# Shaping a minibinder against adenylyl-sulfate kinase

Adenylyl-sulfate kinase is an enzyme of sulfate activation, and a bacterial version was the target for this 94-residue minibinder. The site was a mostly helical surface, with leucines and isoleucines bordered by charged and polar side chains. All structures here were modeled, so read every effect on binding as a prediction.

Target sequence: MKRASIFWFTGLSGAGKTTIALGVRKALQQVGLSVAIFDGDDIRSRLHRDLGFSPEDIRLNNKLIAELCATEREYYDVILVPIISPFDDSRRAARKLLAPDFYEIHCDARLDVVVSRDTKGLYDRAYSGALDNMIGVSPDTPYEKPLNPDLRIDTSAMPVQGAVDLMRHFVSSKTKLEDNEKV

Starting binder: MREEIERLRQAWEGGKITNDEFLETLNELVVRAIRSGDKDDIRALMDYISEAREKIKEMIAASPDQADELGALHAHAAYLKFYLSLKMKELEAQ

The predicted pose of the binder on its target:
């Protein structure tokens, strides 16, 4: 029975988290590892009318994903969680539940960079008042930068493939391979 | 609810709808069951999602080139089942 290493991302919307997770999964699957991606922010947005974006809703979603990781980790070698996870207490609670083999990954992009990219139009809507509770914009939903992440990826400063390669190396270094590791 | 699940199963497994269309319909059924609080509907969806997740594993084994898309579907289904299970626990605590 497997026990996945959990790679819990944090970072602003537009910081490259999902792109990195997809690239890492593709590379690891090519060498025979089973990898899950739980993009709870994407899933939550698709449920539309049942979850809001208040601080309490954000915390609940993060808790649900951590509990999902706990129940699903026996099926995978690696679980990647490319979510914003803005609150330090949520990240600490996830670590408490999922340790050992829980790693906090900070996809660090400056607010002005993600605002200028605004690939989904979310920042435009937030600044115009059409979207409430935008993380990093609304005073009620600040982004609390992790002080001691297990890995920091400066996604403002490197090409996408470089970020993928860095994360892939990190994941490989933290993931026990079966009998091949002992040779 | 059972009738709707059966129509969804037949359409998706019969290749009449895409994985995205399957997921959108499944999301709608989950939202409805959660809002109604109908325990039988919630159980039926949880059971169907478990069935669908096993089918997705079979589809990945048969078509490894679709593993990225099908893996995302499998993970989304796990989240929906877990969300339903939390609602069920809430209802049973009343």
């Amino acid at each position: 029975m497997k026990r996945a290493s959990i790679f819990w991302f944090t970072g602003l919307s537009g910081a490259g988290k999902t792109t990195i997770a997809l690239g890492v999964r593709k590379a690891l699957q090519q060498v025979g590892l089973s990898v899950a991606i739980f993009d709870g922010d994407d899933i939550r947005s698709r449920l539309h009318r049942d979850l809001g974006f208040s601080p309490e809703d954000i915390r609940l979603n993060n808790k649900l994903i951590a509990e999902l990781c706990a129940t699903e980790r026996e099926y995978y070698d690696v679980i990647l969680v490319p979510i914003i996870s803005p609150f330090d207490d949520s990240r600490r609670a996830a670590r408490k539940l999922l340790a050992p083999d829980f790693y906090e990954i900070h996809c660090d992009a400056r607010l002005d960079v993600v605002v200028s990219r605004d690939t989904k139009g979310l920042y435009d809507r937030a600044y115009s008042g059409a979207l409430d509770n935008m993380i990093g914009v609304s005073p009620d939903t600040p982004y609390e930068k992790p002080l001691n992440p297990d890995l920091r990826i400066d996604t403002s400063a490197m090409p996408v493939q470089g970020a993928v390669d860095l994360m892939r190396h990190f994941v490989s270094s933290k993931t026990k391979l079966e009998d091949n590791e002992k040779v | 609810m059972r009738e709707e699940i059966e129509r969804l199963r037949q359409a998706w497994e019969g290749g009449k709808i895409t994985n995205d269309e399957f997921l959108e319909t499944l999301n709608e059924l989950v939202v409805r069951a959660i809002r109604s609080g109908d325990k039988d509907d919630i159980r039926a969806l949880m059971d169907y999602i478990s069935e669908a997740r096993e089918k997705i594993k079979e589809m990945i084994a048969a078509s490894p080139d679709q593993a990225d898309e099908l893996g995302a579907l499998h993970a989304h289904a796990a989240y929906l089942k877990f969300y339903l299970s939390l609602k069920m626990k809430e209802l049973e605590a009343q």

At the start, the binder's fourth helix made most of the contacts, while its second and third helices added salt bridges. Each trial mutated the best design so far, called the reference, and mutations were kept only when the variant ranked better.

## The fourth helix and its neighbors

Trial 1 changed binder His76 to Phe, where the histidine had rested against target Ile43 and Arg46. The variant ranked better and became the reference. Phe76 kept the Ile43 contact, and binder Val31 and Ile34 reached target Leu51. A less polar ring probably suited the hydrophobic surroundings.

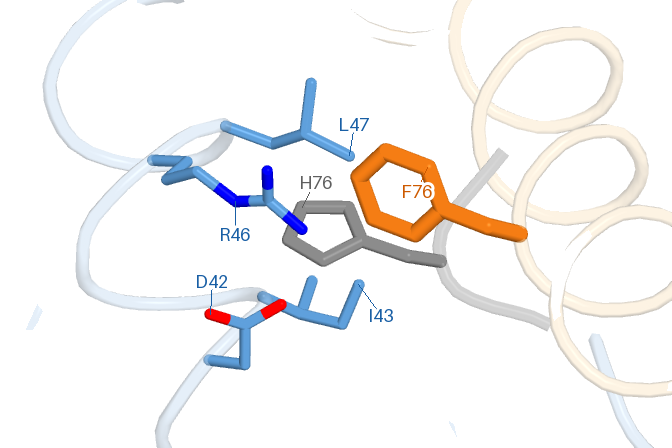
Binder His76 to Phe near target Ile43, Arg46 and Leu47, with the old side chain gray, the new one orange and target residues blue. Only one of the repeated predictions is pictured each time, with dashes for its possible hydrogen bonds; the discussion ignores those that don't recur across predictions.

Trial 2 combined binder Arg53 to Met with Phe76 to Asn. The arginine, on the third helix, had formed a salt bridge with target Glu72, and the phenylalanine had touched target Ile43. The pair was predicted to strengthen binding, and both were kept. In a shifted pose, Met53 only grazed Glu72 and Asn76 met target Leu47. The second helix gained a salt bridge from binder Asp20 to target Arg46, a hydrogen bond from binder Asn27 to that arginine's backbone, and contact between binder Leu23 and target Leu47. This new seating may explain the gain, but neither mutation could be credited alone.

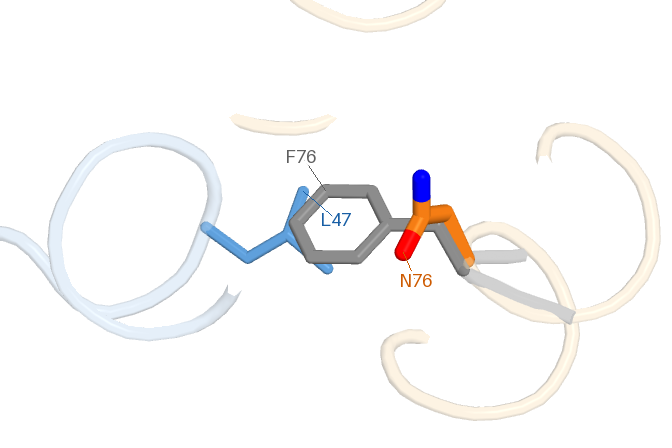
Binder Phe76 to Asn beside target Leu47, with the old binder laid onto the new pose.

In trial 3, binder Lys57 to Glu came with Tyr83 to His. The lysine had leaned on target Tyr75, and the binder's tyrosine on target His48 and Leu64. This design ranked far worse. It could not be placed reliably on the target, so its contacts offered no explanation. Either the reversed charge or the smaller ring could have been responsible.

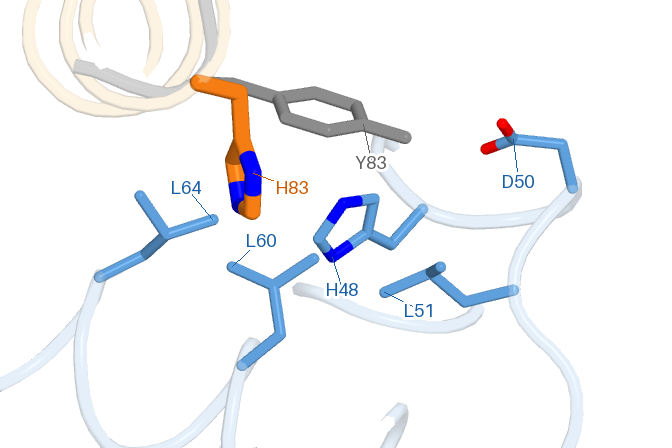
Binder Tyr83 to His near target His48, Leu51 and Leu64, with the variant laid onto the earlier pose.

Trial 4 changed only binder Lys57 to Arg, again at the contact with target Tyr75. Predicted binding weakened sharply. The arginine still touched Tyr75 and added a salt bridge to target Glu72, but the binder moved and lost hydrogen bonds to target Gln29, Glu72 and the Arg46 backbone. The new interactions apparently did not repay the cost of that rearrangement.

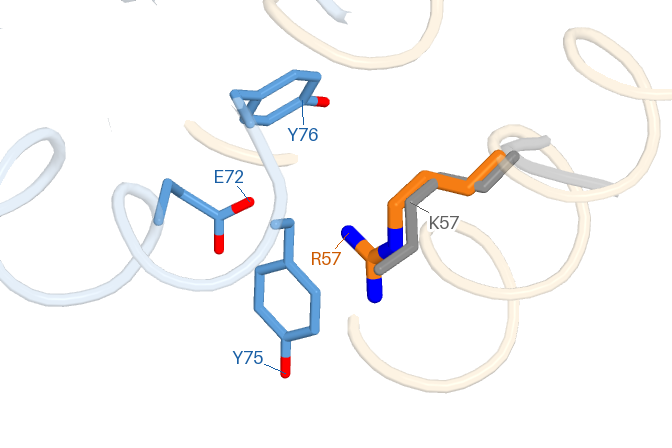
Binder Lys57 to Arg near target Glu72, Tyr75 and Tyr76, with the old binder superimposed on the new pose.

Trial 5 paired binder Asn27 to Trp with Ala75 to Val. The asparagine had hydrogen-bonded to the backbone of target Arg46 and Leu47, while the alanine sat against target Phe38 and Glu72. The result ranked far worse. Trp27 lay against target Ile43 and Arg46, and Val75 stayed on Phe38, but the pose shifted and binder Asp20 lost its salt bridge. Extra bulk at either position may have unseated the binder.

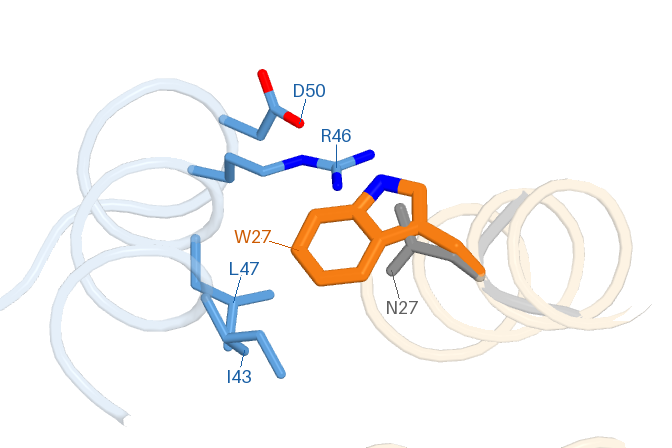
Binder Asn27 to Trp near target Ile43, Arg46 and Leu47, with the old binder laid onto the new pose.

Trial 6 mutated binder Asp68 to Tyr, replacing a hydrogen-bond partner of target Gln29. The mutation was predicted to weaken binding. The ring rested on target Arg25 instead, which suggests that this polar edge suited a small carboxylate better than an aromatic group.

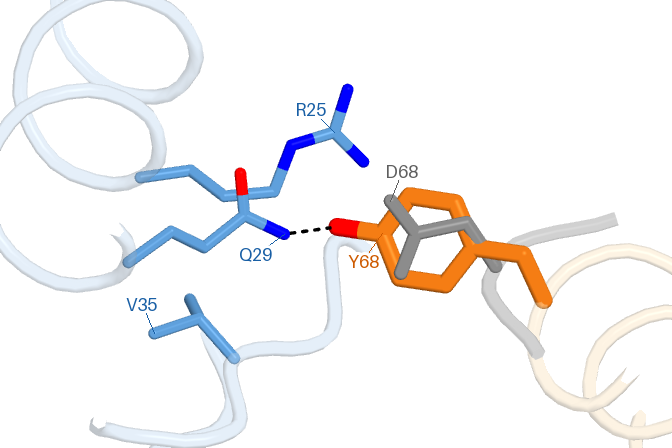
Binder Asp68 to Tyr beside target Arg25, Gln29 and Val35.

## Around target Arg46 and Leu47

Binder Leu80 lay against target Leu47, and trial 7 changed Leu80 to Asp. The variant ranked far worse. Aspartate scarcely reached Leu47, so the likely cost was lost hydrophobic contact, together with the penalty for putting a charge beside a nonpolar surface.

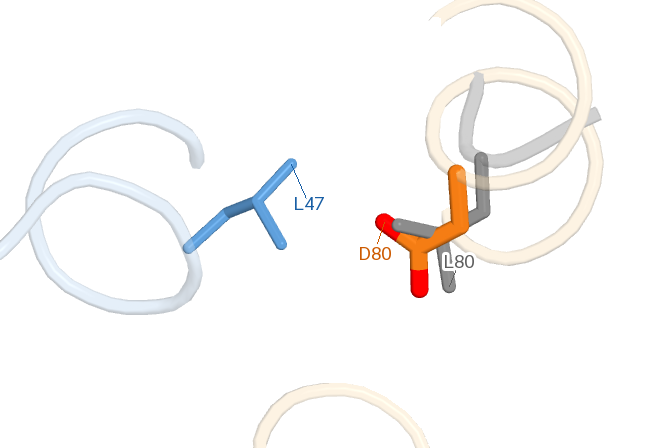
Binder Leu80 to Asp facing target Leu47.

Trial 8 changed another neighbor of target Leu47, binder Asn76 to Leu. Predicted binding strengthened, making this the new reference. Leu76 touched both target Arg46 and Leu47, although binder Asn27 lost its hydrogen bond to the Arg46 backbone. Leucine plausibly fitted the nonpolar surface offered by Leu47 and the arginine's carbon chain.

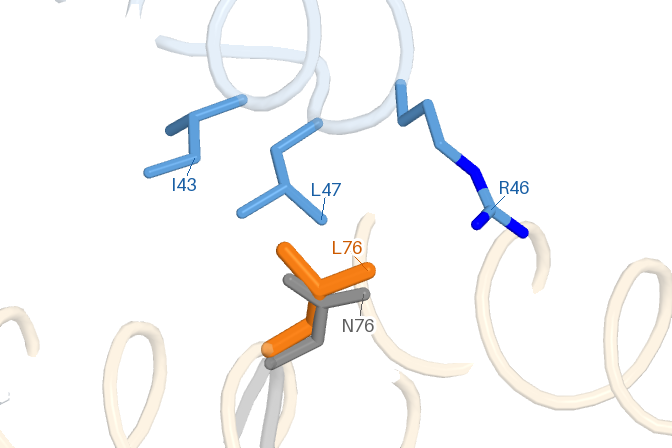
Binder Asn76 to Leu among target Ile43, Arg46 and Leu47.

Trial 9 tested binder Asn27 to Thr, where the asparagine still rested on target Leu47. It ranked worse. Threonine held that contact, but binder Leu76 parted from target Arg46, and binder Lys57 from target Tyr75. Threonine branches close to the backbone and may have sat less easily in the second helix.

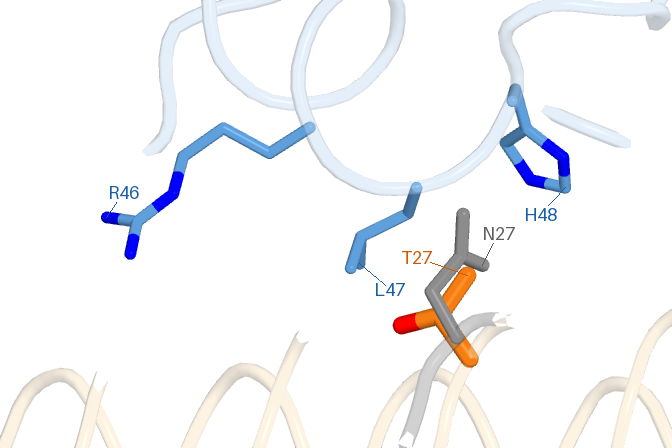
Binder Asn27 to Thr near target Arg46, Leu47 and His48.

Trial 10 joined binder Leu23 to Pro with Leu80 to His, replacing leucines that both touched target Leu47. Together they were predicted to weaken binding. His80 stayed against Leu47, Pro23 only brushed target Arg46, and the salt bridge from binder Asp20 disappeared. Proline can distort a helix and histidine is more polar than leucine, so either could have contributed.

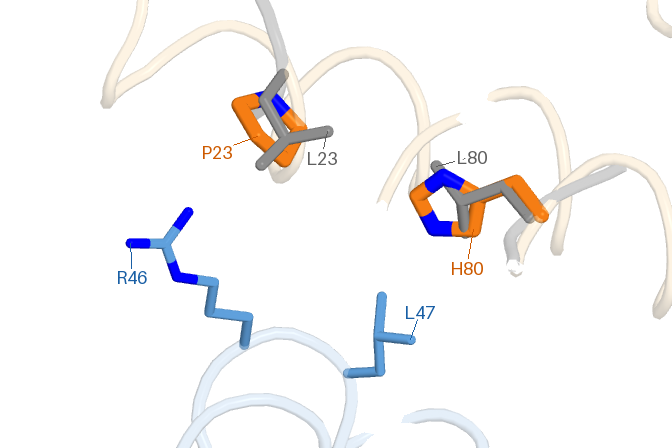
Binder Leu23 to Pro and Leu80 to His around target Arg46 and Leu47.

In trial 11, the mutation was binder Leu76 to Ile, at the contact with target Arg46 and Leu47. The design ranked far worse. Isoleucine kept Arg46 but missed Leu47, which also lost its contact with binder Leu23. Because leucine and isoleucine are isomers, shape was the likely cause: hydrophobicity alone seemed insufficient here.

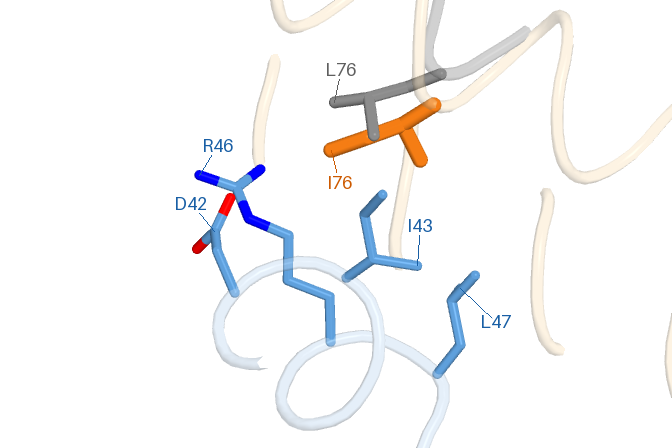
Binder Leu76 to Ile among target Asp42, Ile43, Arg46 and Leu47.

## The hydrophobic patch and its rim

Trial 12 changed binder Met53 to Val, where the methionine made only glancing contact with target Glu72. Binding was predicted to weaken. Valine had no lasting contact with the target, and binder Leu76 lost target Arg46. The effect may have been indirect, since valine favors helices less than methionine does.

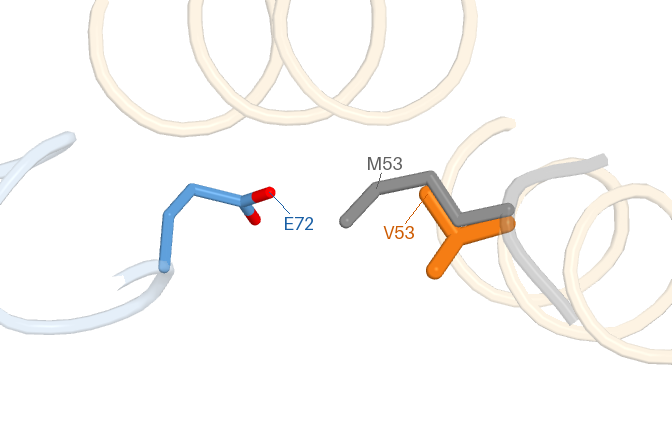
Binder Met53 to Val near target Glu72.

Trial 13 returned to the contact with target Leu47 through binder Leu80 to Val. This ranked worse. Valine still reached Leu47, but binder Leu76 again came away from target Arg46. Alongside the aspartate result, this suggested that position 80 benefited from leucine's length as well as its nonpolar character.

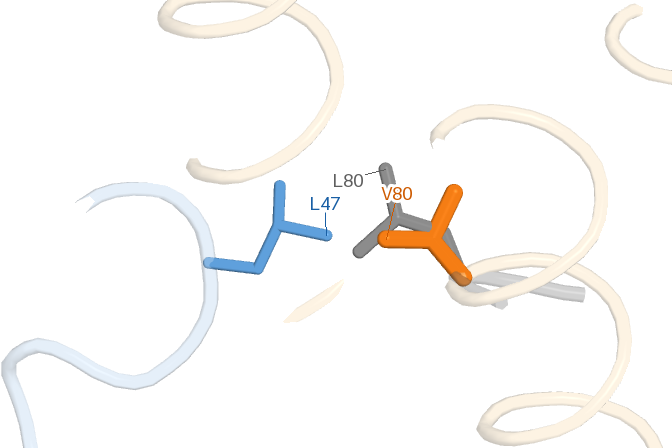
Binder Leu80 to Val beside target Leu47.

Trial 14 mutated binder Asn27 to Leu, also next to target Leu47. The change weakened predicted binding. The new leucine touched Leu47, but binder Leu23 no longer did, and contacts with target Tyr75 and Lys63 were lost. As with the other replacements at this position, a compact amide able to form hydrogen bonds may have been the better fit.

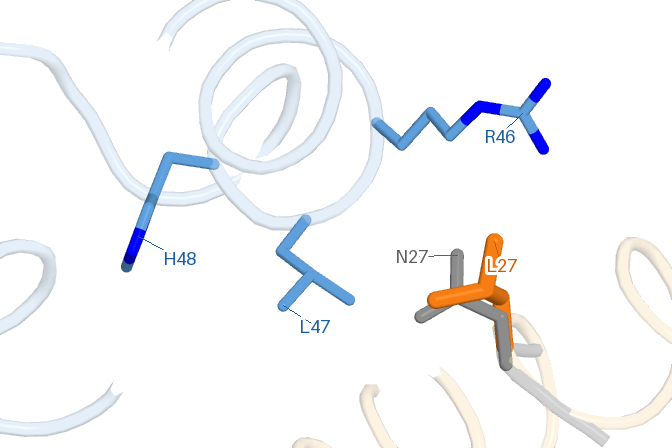
Binder Asn27 to Leu near target Arg46, Leu47 and His48.

Binder Gly71 only skimmed target Tyr76, and trial 15 changed Gly71 to Gln. The variant ranked worse. Glutamine made faint contact with target Val35 and Tyr76, while binder Ala75 lost target Leu68 and binder Lys57 lost target Tyr75. The added side chain may have hindered the fourth helix's close approach.

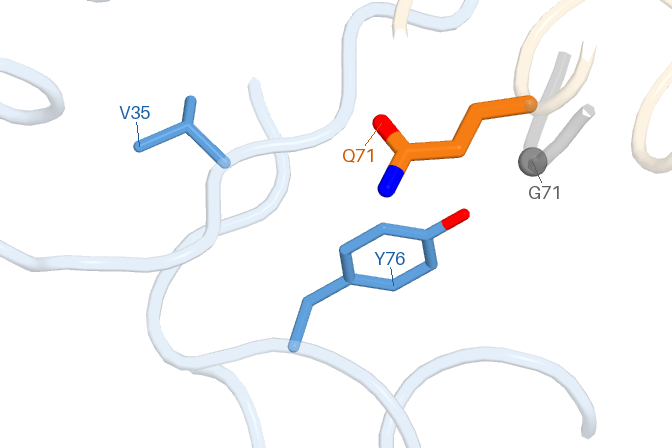
Binder Gly71 to Gln beside target Val35 and Tyr76.

Trial 16 combined binder Ala67 to Glu with Tyr79 to Phe. The alanine had no persistent target contact. The tyrosine sat among target Ile43, Leu47, Leu64 and Ile65 and hydrogen-bonded to target Asn61. The pair ranked better and was kept. In a shifted pose, binder Glu67 hydrogen-bonded to target Gln29, while binder Asp68 traded Gln29 for a salt bridge with target Arg25. Phe79 nestled among target Ile43, Leu47, Leu64 and Leu68. Better polar pairing at the rim, a less polar ring in the core, or both could explain the gain.

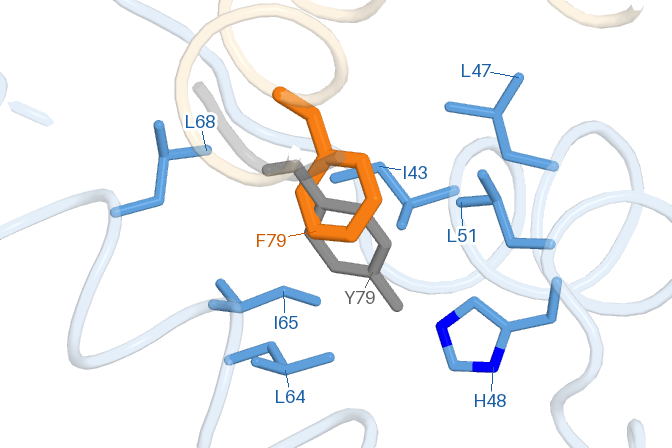
Binder Tyr79 to Phe among target Ile43, Leu47, Leu64, Ile65 and Leu68.

## The interface as a whole

The design from trial 16 was the best overall and ranked far better than the start, with a confidently modeled interface. Its net mutations were Arg53 to Met, Ala67 to Glu, His76 to Leu and Tyr79 to Phe.

Final binder: MREEIERLRQAWEGGKITNDEFLETLNELVVRAIRSGDKDDIRALMDYISEAMEKIKEMIAASPDQEDELGALHALAAFLKFYLSLKMKELEAQ

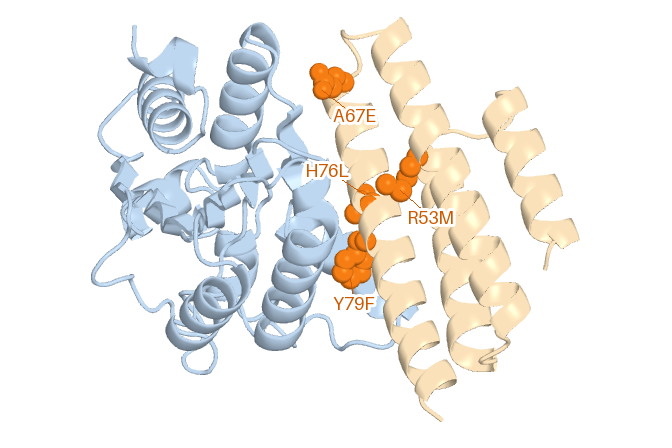
The final complex, with the target pale blue, the binder pale orange and side chains that differ from the start as orange spheres.

The predictions favored a hydrophobic face on the binder's fourth helix, built around target Leu47. Leucine was preferred at binder positions 76 and 80, flanking the aromatic ring at 79. Binder Phe82 extended that face over target Leu64 and Leu68, and binder Tyr83 over target Leu51 and Phe53. Positions 71 and 75 of the binder stayed small.

Around this core, the favored design placed polar partners: binder Asp20 with target Arg46, binder Asn27 with target Asp50, and binder Glu67 and Asp68 with target Gln29 and Arg25. Within the binder, the predictions argued against valine or aspartate at 80, isoleucine at 76, valine at 53, glutamine at 71 and tyrosine at 68. They also favored leaving Asn27 and Lys57 in place, even when a substitute looked chemically similar.